Antibody Fv mutations against a Sphingobium Mu-like prophage FluMu N-terminal domain-containing protein

The target was the Mu-like prophage FluMu N-terminal domain-containing protein from Sphingobium.

Target sequence: MKIVNLSGPAVIAGAVRYPIEGALTVTDQQAEQLEKSGRLDGEPEDLPVEDEQQETSAKPKRGAAIKES

Starting Fv, with the heavy chain (HC) and light chain (LC) each numbered sequentially: VH: QVQLVQSGAEVKKPGASVKVSCKASGYISTLSLISWVRQAPGQGIEWMGWIMHNTGRANYAQKVQGRVTMTTDRSTSTAYMDLRSLRSDDTAVYYCARTQPPGIVSKYSPHAREVWGQGTTVTVSS VL: DVVMTQSPLSLPVTLGQPASISCRSSQSVDNGGGGPHLNWFQQRPGQSPRRLIYKISNRDSGVPDRFSGSGSGTDFTLKISRVEAEDVGFYYCMQATGDHATFGGGTKVEIK

Predicted starting complex, target first:
Amino acid sequence: MKIVNLSGPAVIAGAVRYPIEGALTVTDQQAEQLEKSGRLDGEPEDLPVEDEQQETSAKPKRGAAIKES
Amino acid sequence: QVQLVQSGAEVKKPGASVKVSCKASGYISTLSLISWVRQAPGQGIEWMGWIMHNTGRANYAQKVQGRVTMTTDRSTSTAYMDLRSLRSDDTAVYYCARTQPPGIVSKYSPHAREVWGQGTTVTVSS
Amino acid sequence: DVVMTQSPLSLPVTLGQPASISCRSSQSVDNGGGGPHLNWFQQRPGQSPRRLIYKISNRDSGVPDRFSGSGSGTDFTLKISRVEAEDVGFYYCMQATGDHATFGGGTKVEIK
Repeated sequence: MKIVNLSGPAVIAGAVRYPIEGALTVTDQQAEQLEKSGRLDGEPEDLPVEDEQQETSAKPKRGAAIKES
Repeated sequence: QVQLVQSGAEVKKPGASVKVSCKASGYISTLSLISWVRQAPGQGIEWMGWIMHNTGRANYAQKVQGRVTMTTDRSTSTAYMDLRSLRSDDTAVYYCARTQPPGIVSKYSPHAREVWGQGTTVTVSS
Repeated sequence: DVVMTQSPLSLPVTLGQPASISCRSSQSVDNGGGGPHLNWFQQRPGQSPRRLIYKISNRDSGVPDRFSGSGSGTDFTLKISRVEAEDVGFYYCMQATGDHATFGGGTKVEIK
């Protein structure tokens, strides 16, 4: 997922979106398509995770197999 | 913490111009859209326009189109609103803000956080 | 631009009782995407505005659950289920579905 700002109106998932809506969370593919079509204002940013790996594993703590995002 | 710190109060005569500054005193994303609003004494909030901080692209409310220019200075993290040909009904508190709602964005994202300036009182009188 | 009309202009309420504020747009603000960008702001006396609700019904971080938003098309409502003393102030709706934002005229909430 990426965070983007629009440079003007753009169609995303079948709907018109506008710059005044603020930053949008889109898929990597959507960000790429918007960039290629000149619809982005600035570069896409990666969506920050709340924690690299939430302490949500069963006890004990989740193992070393950390998925990258 | 991000804060938006605005320039001080101004007293102007009709026909003059005013330029209000809005400086970020912490992180501000280069993807940020800064809105300007105003509130006349005893009145509601009126949207004046927005500017993209990074690119300087702006869009203005129809009521002030032709009299307002919004700019940014990325080197100082400062946005400006310049209102010309002042009239007495331009007397208001002027605010800059980043209030665009997040999409599906983490609560820790800088894009999720609402920020308002403290307001700048502009008085236009003869 | 889209005109946003709020009612009532003044809303005296009794502590602990519900309050309801209406916002009507001059045209549909539904763009079919992530839904209408219809927001609600609170402004306490002497303070900058504060966003309460975004995209019709989503509470902003730190906003008590006694605040809720609803509506569609041209009719939107902010409800306070049980008014507290700290809720005194002005409330504004704002649409931001197109290129421009517009605010409603405001509703003053006060304790009677």

All structures and mutation effects were inferred from computational predictions, not measured.

In step 1, HC T55K/LC G98F left predicted binding about level with the starting design, which remained the baseline. The mutations put a positive charge in CDR-H2 and an aromatic ring in CDR-L3, but neither design could be placed reliably on the target.

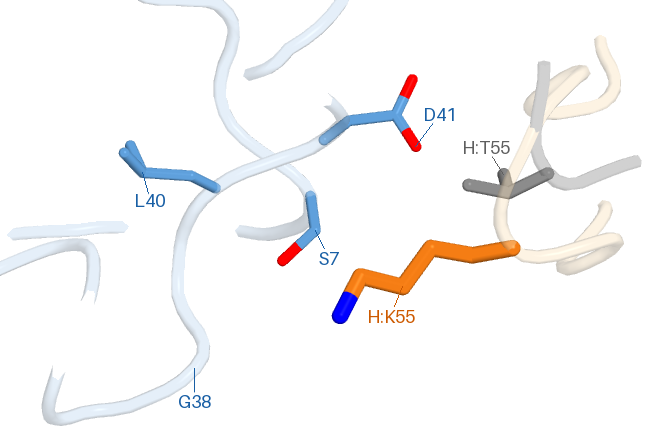
HC T55K near target Ser7, Leu40 and Asp41, with the old side chain gray, the new one orange and target residues blue. Throughout, dashed lines are the polar contacts of just the one model drawn; the discussion ignores those that don't recur across predictions.

In step 2, HC T55V/R57L/V105A was a weaker predicted binder than the baseline. CDR-H2 traded a hydroxyl and a positive charge for hydrophobic groups, and a CDR-H3 side chain shrank. Without a dependable pose, no contact could explain the loss.

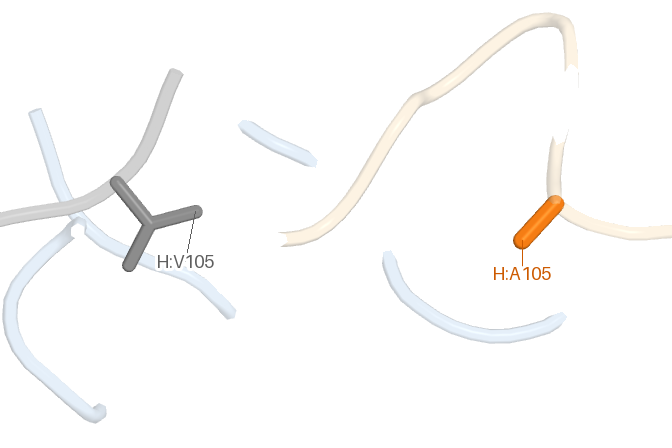
HC V105A, with the old binder laid onto the new pose and no target residue close enough to draw.

In step 3, the HC L31N/G103R/LC G32S variant's modelled grip was about as tight as before. Polar or charged side chains entered CDR-H1, CDR-H3 and CDR-L1, but the binding mode remained undefined and the mutations were not kept.

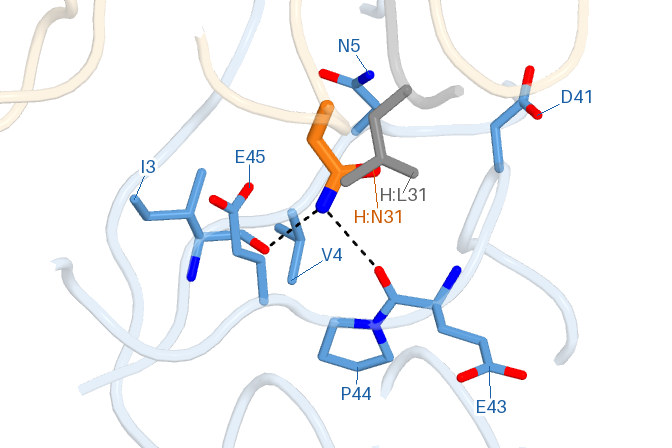
HC L31N near target Ile3, Val4, Asn5 and Glu45.

Step 4, HC S32D/R57Y/Q100E, was unfavorable for predicted binding. Adding acids to CDR-H1 and CDR-H3 while removing a CDR-H2 arginine may have suited this acidic target poorly, though there was no reliable pose to confirm it.

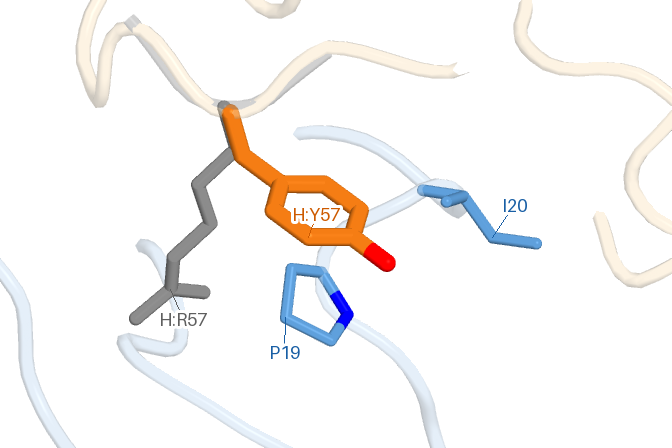
HC R57Y near target Pro19 and Ile20, with the old binder laid onto the new pose.

With LC G33L/A101L present in step 5, the computed hold on the target loosened. Leucines replaced small residues in CDR-L1 and CDR-L3, adding hydrophobic bulk. The Fv's placement stayed uncertain, and so did the cause.

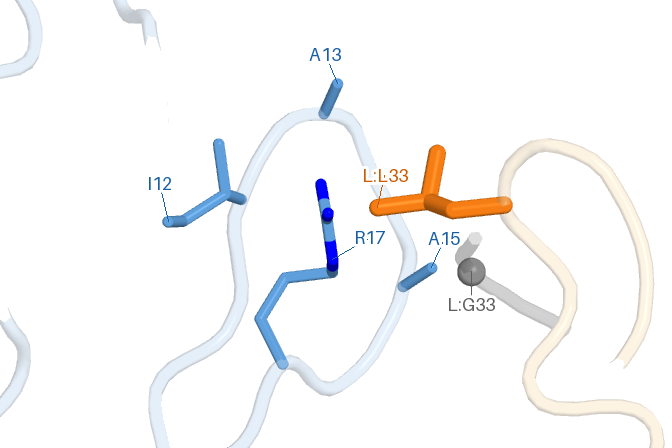
LC G33L near target Ile12, Ala13, Ala15 and Arg17.

In step 6, the predicted grip of the HC L33V/I104F variant loosened. A CDR-H1 side chain became shorter and one in CDR-H3 became aromatic, again with no trustworthy contacts to compare.

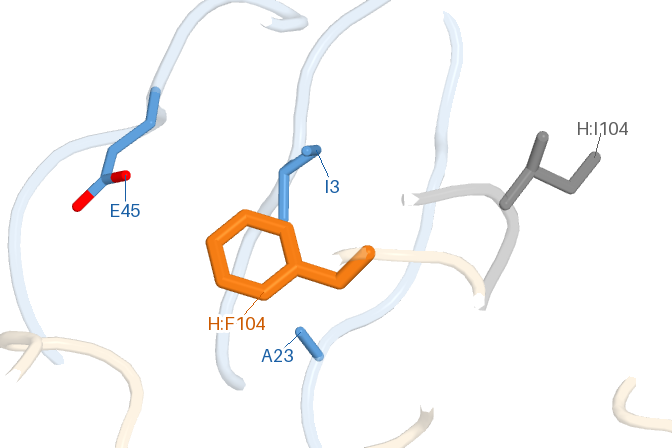
HC I104F near target Ile3, Ala23 and Glu45, with the old binder laid onto the new pose.

In step 7, HC T99R/LC Y54H/K55W moved predicted binding upward and became the baseline. A defined pose emerged. HC Arg99 in CDR-H3 hydrogen-bonded to the backbone of target Glu21, and LC Trp55 in CDR-L2 lay against target Arg17. The framework residue LC His54 made no consistent target contact. An aromatic face plausibly suited target Arg17 better than a like-charged lysine, but no mutation was tested alone.

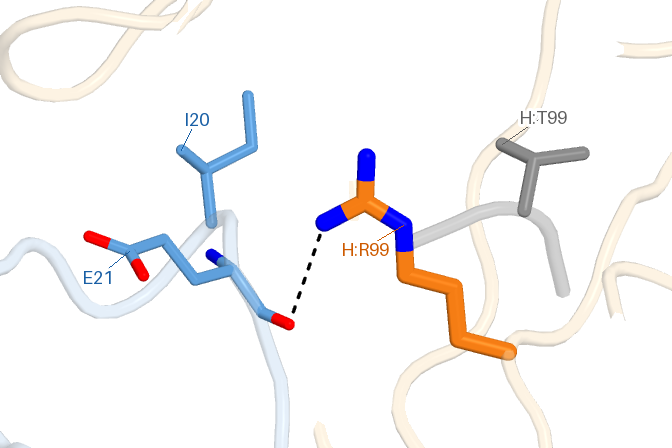
HC T99R near target Ile20 and Glu21, with the old binder laid onto the new pose.

In step 8, HC R57P/LC D99Q was a far weaker predicted binder than the baseline. HC Arg57 in CDR-H2 had rested against target Ser7 and Asp41 and hydrogen-bonded to the serine's backbone, whereas LC Asp99 in CDR-L3 had only grazed target Ile20. The variant had no settled pose. Proline's short ring and lack of a hydrogen-bond donor offered a likely reason, though the LC mutation may have contributed.

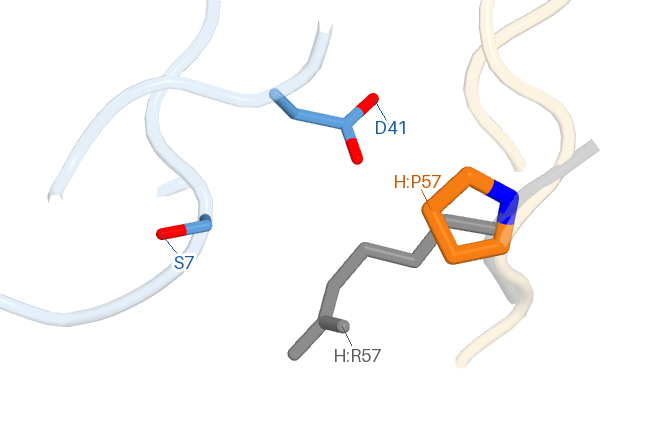
HC R57P near target Ser7 and Asp41, with the variant laid onto the earlier pose.

In step 9, the HC L31R/Q100P variant's modelled grip was looser than before. HC Leu31 in CDR-H1 had nestled against target Ile3, Val4, Asn5 and Glu45, with its backbone hydrogen-bonded to Asn5. Arginine kept that bond and added one to the backbone of target Glu43, but lost the packing against target Val4 and Asn5. HC position 100 in CDR-H3 made no lasting contact in either form. As the pose shifted, HC Ser29 hydrogen-bonded to target Glu45 and LC Trp55 met target Ala15. These gains apparently did not offset the lost packing or possible strain from the proline.

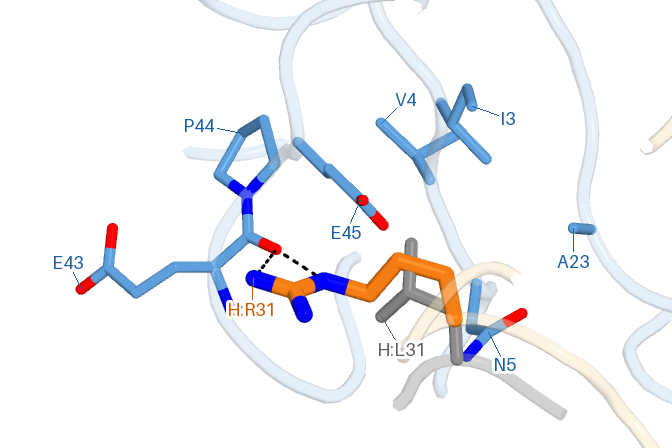
HC L31R near target Ile3, Val4, Asn5, Glu43 and Glu45.

Step 10, HC T55W/G103D, was strongly unfavorable for predicted binding. HC Thr55 in CDR-H2 had touched and hydrogen-bonded to target Asp41, and HC Gly103 in CDR-H3 had brushed target Leu47. The variant could not be placed with confidence. Replacing a small hydroxyl side chain with a bulky ring, or adding an acid near an acidic stretch of the target, could have been responsible.

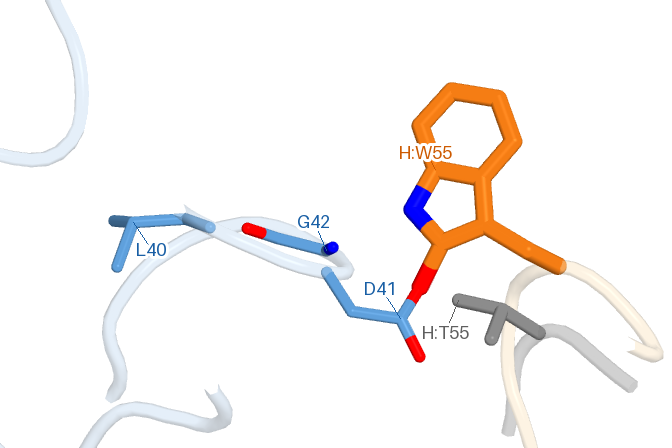
HC T55W near target Leu40, Asp41 and Gly42.

With LC G33D/H37N present in step 11, the computed hold tightened, and both CDR-L1 mutations joined the baseline. LC Asp33 leaned on target Ala15, where glycine had made no stable contact. LC His37 had contacted target Tyr18 and hydrogen-bonded to target Glu21, while the smaller asparagine only skimmed that glutamate. The pose shifted, taking LC Trp55 from target Arg17 to target Glu21 and Pro60, and HC Arg57 lost its bond to the target Ser7 backbone. This mix of gains and losses did not clearly explain the improvement.

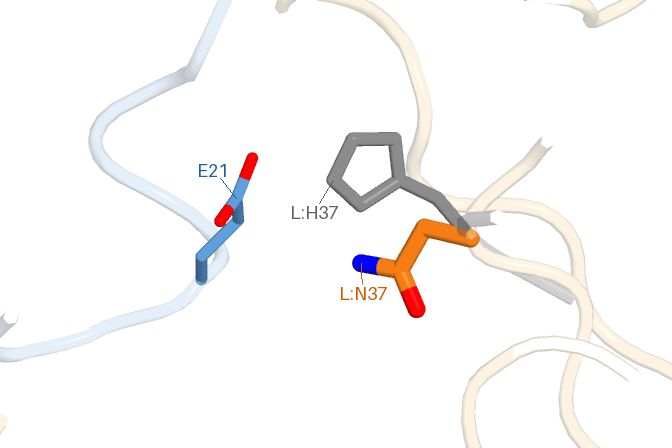
LC H37N near target Glu21, with the old binder laid onto the new pose.

In step 12, the predicted grip of the HC L31P/LC G34A variant loosened sharply, and no clear pose remained. HC Leu31 had still lain along target Ile3 to Asn5, while LC Gly34 in CDR-L1 had scarcely reached target Lys59, Lys61 and Arg62. Proline, which restricts the backbone and lacks an amide hydrogen, may have disrupted both the CDR-H1 packing and the hydrogen bond to target Asn5.

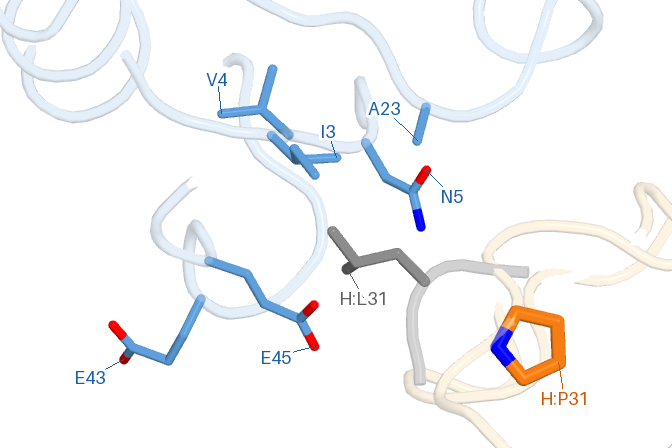
HC L31P near target Ile3, Val4, Asn5 and Glu45, with the variant laid onto the earlier pose.

In step 13, HC L31W/R57I/LC G98N moved predicted binding far downward and left the pose unresolved. Isoleucine could not reproduce the salt bridge between HC Arg57 and target Asp41, and tryptophan may have been too large for the leucine's place beside target Ile3 and Asn5. LC Gly98 in CDR-L3 had made only glancing contact with target Tyr18 and Ile20. The separate effects could not be distinguished.

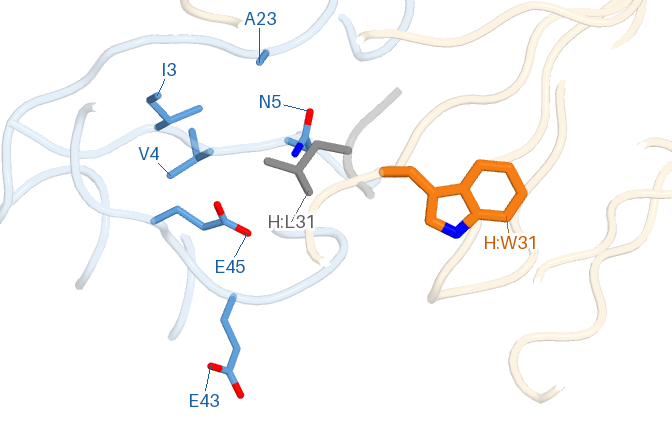
HC L31W near target Ile3, Val4, Asn5 and Glu45.

In step 14, HC L33F/K107A/LC R59P was a much weaker predicted binder than the baseline, with no reliable placement. HC Leu33 in CDR-H1 had fitted against target Ile20 and Gly22, where phenylalanine may have been crowded. Alanine removed the positive charge that HC Lys107 in CDR-H3 had held beside target Asp51. LC Arg59 had made no regular target contact, although proline could have reshaped CDR-L2.

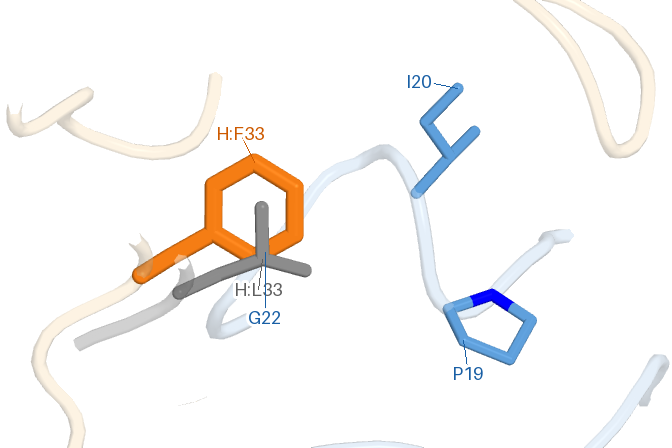
HC L33F near target Pro19, Ile20 and Gly22.

In step 15, the LC G35M/A96I variant's modelled grip was tighter than before, and it became the baseline. LC Ile96 in CDR-L3 kept alanine's contact with target Ile20 while offering more hydrophobic surface. In CDR-L1, the LC Gly35 backbone had hydrogen-bonded to target Lys59, but methionine found no steady partner. The pose shifted, so that LC Asp99 settled against target Tyr18 and Pro19 and hydrogen-bonded to the target Ile20 backbone. LC Asn31 lost a side-chain bond to the target Val16 backbone, and LC Trp55 left target Glu21. A closer CDR-L3 fit was a plausible reason for the gain, though neither mutation was isolated.

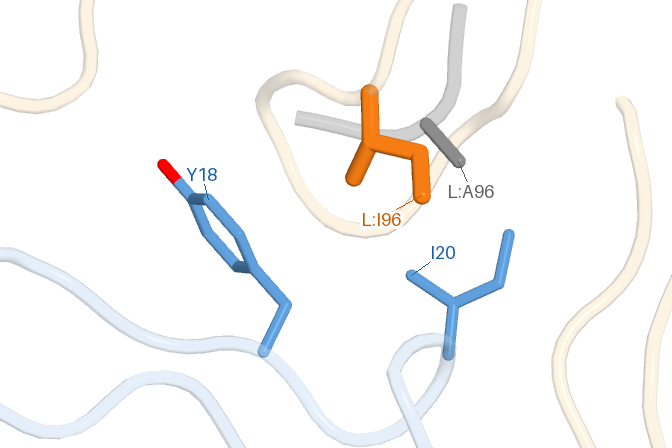
LC A96I near target Tyr18 and Ile20.

Step 16, HC P101L/K107M, was highly unfavorable for predicted binding. In CDR-H3, HC Pro101 had sat against target Ile3 and Ala23, and HC Lys107 had lightly touched target Asp51. The variant adopted a different pose, in which leucine merely grazed target Asn5 and Asp41 and methionine had no persistent contact. The loop may have depended on proline's rigidity, lysine's charge or both.

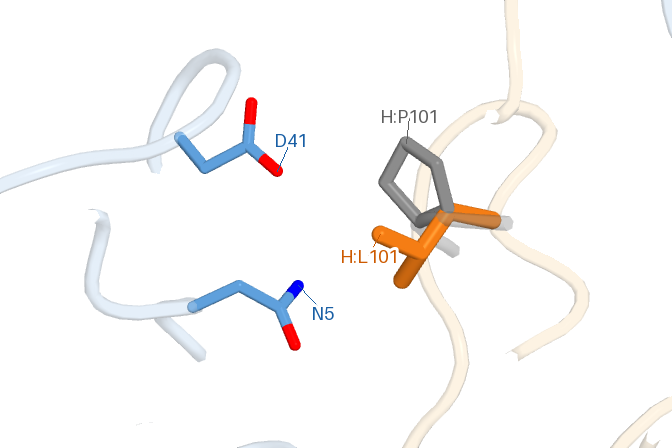
HC P101L near target Asn5 and Asp41, with the old binder laid onto the new pose.

With HC R57N/R99W present in step 17, the computed hold loosened greatly. The shorter, neutral HC Asn57 lost the salt bridge to target Asp41 and the contact with target Ser7. HC Arg99 had by then only brushed target Glu21, and tryptophan did little more at target Ile20 and Gly22. In the shifted pose, HC Met52 met target Ser7 and Asp41, HC Leu33 exchanged target Gly22 for Pro19, and HC Leu31 came away from target Ile3 and Asn5. Removing both positive charges probably weakened attraction to the acidic target.

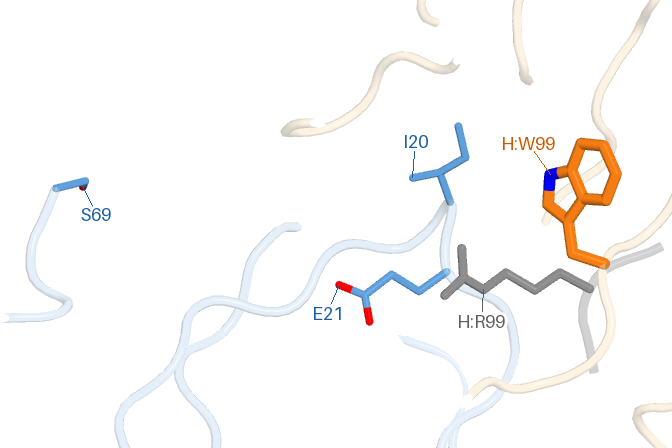
HC R99W near target Ile20, Glu21 and Ser69.

The best design was the baseline from step 15, carrying HC T99R/LC G33D/G35M/H37N/Y54H/K55W/A96I. It was predicted to bind far better than the starting Fv, through a confidently modelled interface.

Final design: VH: QVQLVQSGAEVKKPGASVKVSCKASGYISTLSLISWVRQAPGQGIEWMGWIMHNTGRANYAQKVQGRVTMTTDRSTSTAYMDLRSLRSDDTAVYYCARRQPPGIVSKYSPHAREVWGQGTTVTVSS VL: DVVMTQSPLSLPVTLGQPASISCRSSQSVDNGDGMPNLNWFQQRPGQSPRRLIHWISNRDSGVPDRFSGSGSGTDFTLKISRVEAEDVGFYYCMQITGDHATFGGGTKVEIK

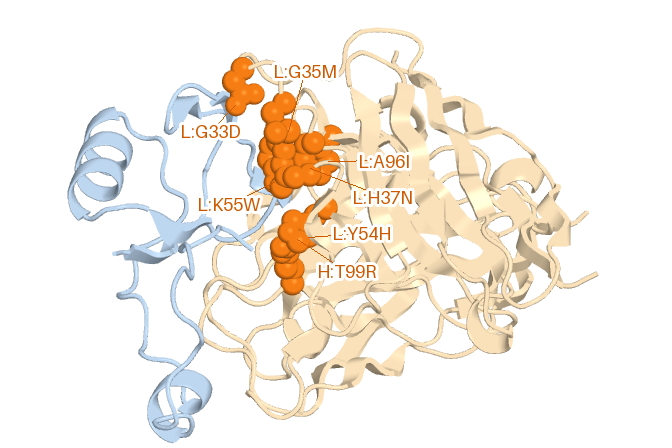
The final complex, with the target pale blue, the binder pale orange and side chains that differ from the start as orange spheres.

Overall, the predictions favored hydrophobic side chains around target Pro19 and Ile20, supplied by HC Leu33, Trp47, Trp50 and Met52 and by LC Ile96. Hydrogen bonds bordered this patch, from the LC Asn31 and Gly98 backbones to target Val16 and Tyr18, and from LC Asp99 to the target Ile20 backbone. Near target Ile3 and Asn5, they favored moderately sized nonpolar residues, HC Leu31 and Pro101, with HC Thr30 hydrogen-bonding to target Glu45. At target Asp41, they favored a small hydroxyl at HC 55 and a long, positive side chain at HC 57, where every variant lacking arginine fared worse.

The predictions disfavored variants with large aromatics at HC 31, 33, 55 or 99, proline or arginine at HC 31, added acids in the HC loops, or replacement of HC Pro101 or Lys107. Because every step combined mutations, each of these single-position preferences remained an inference.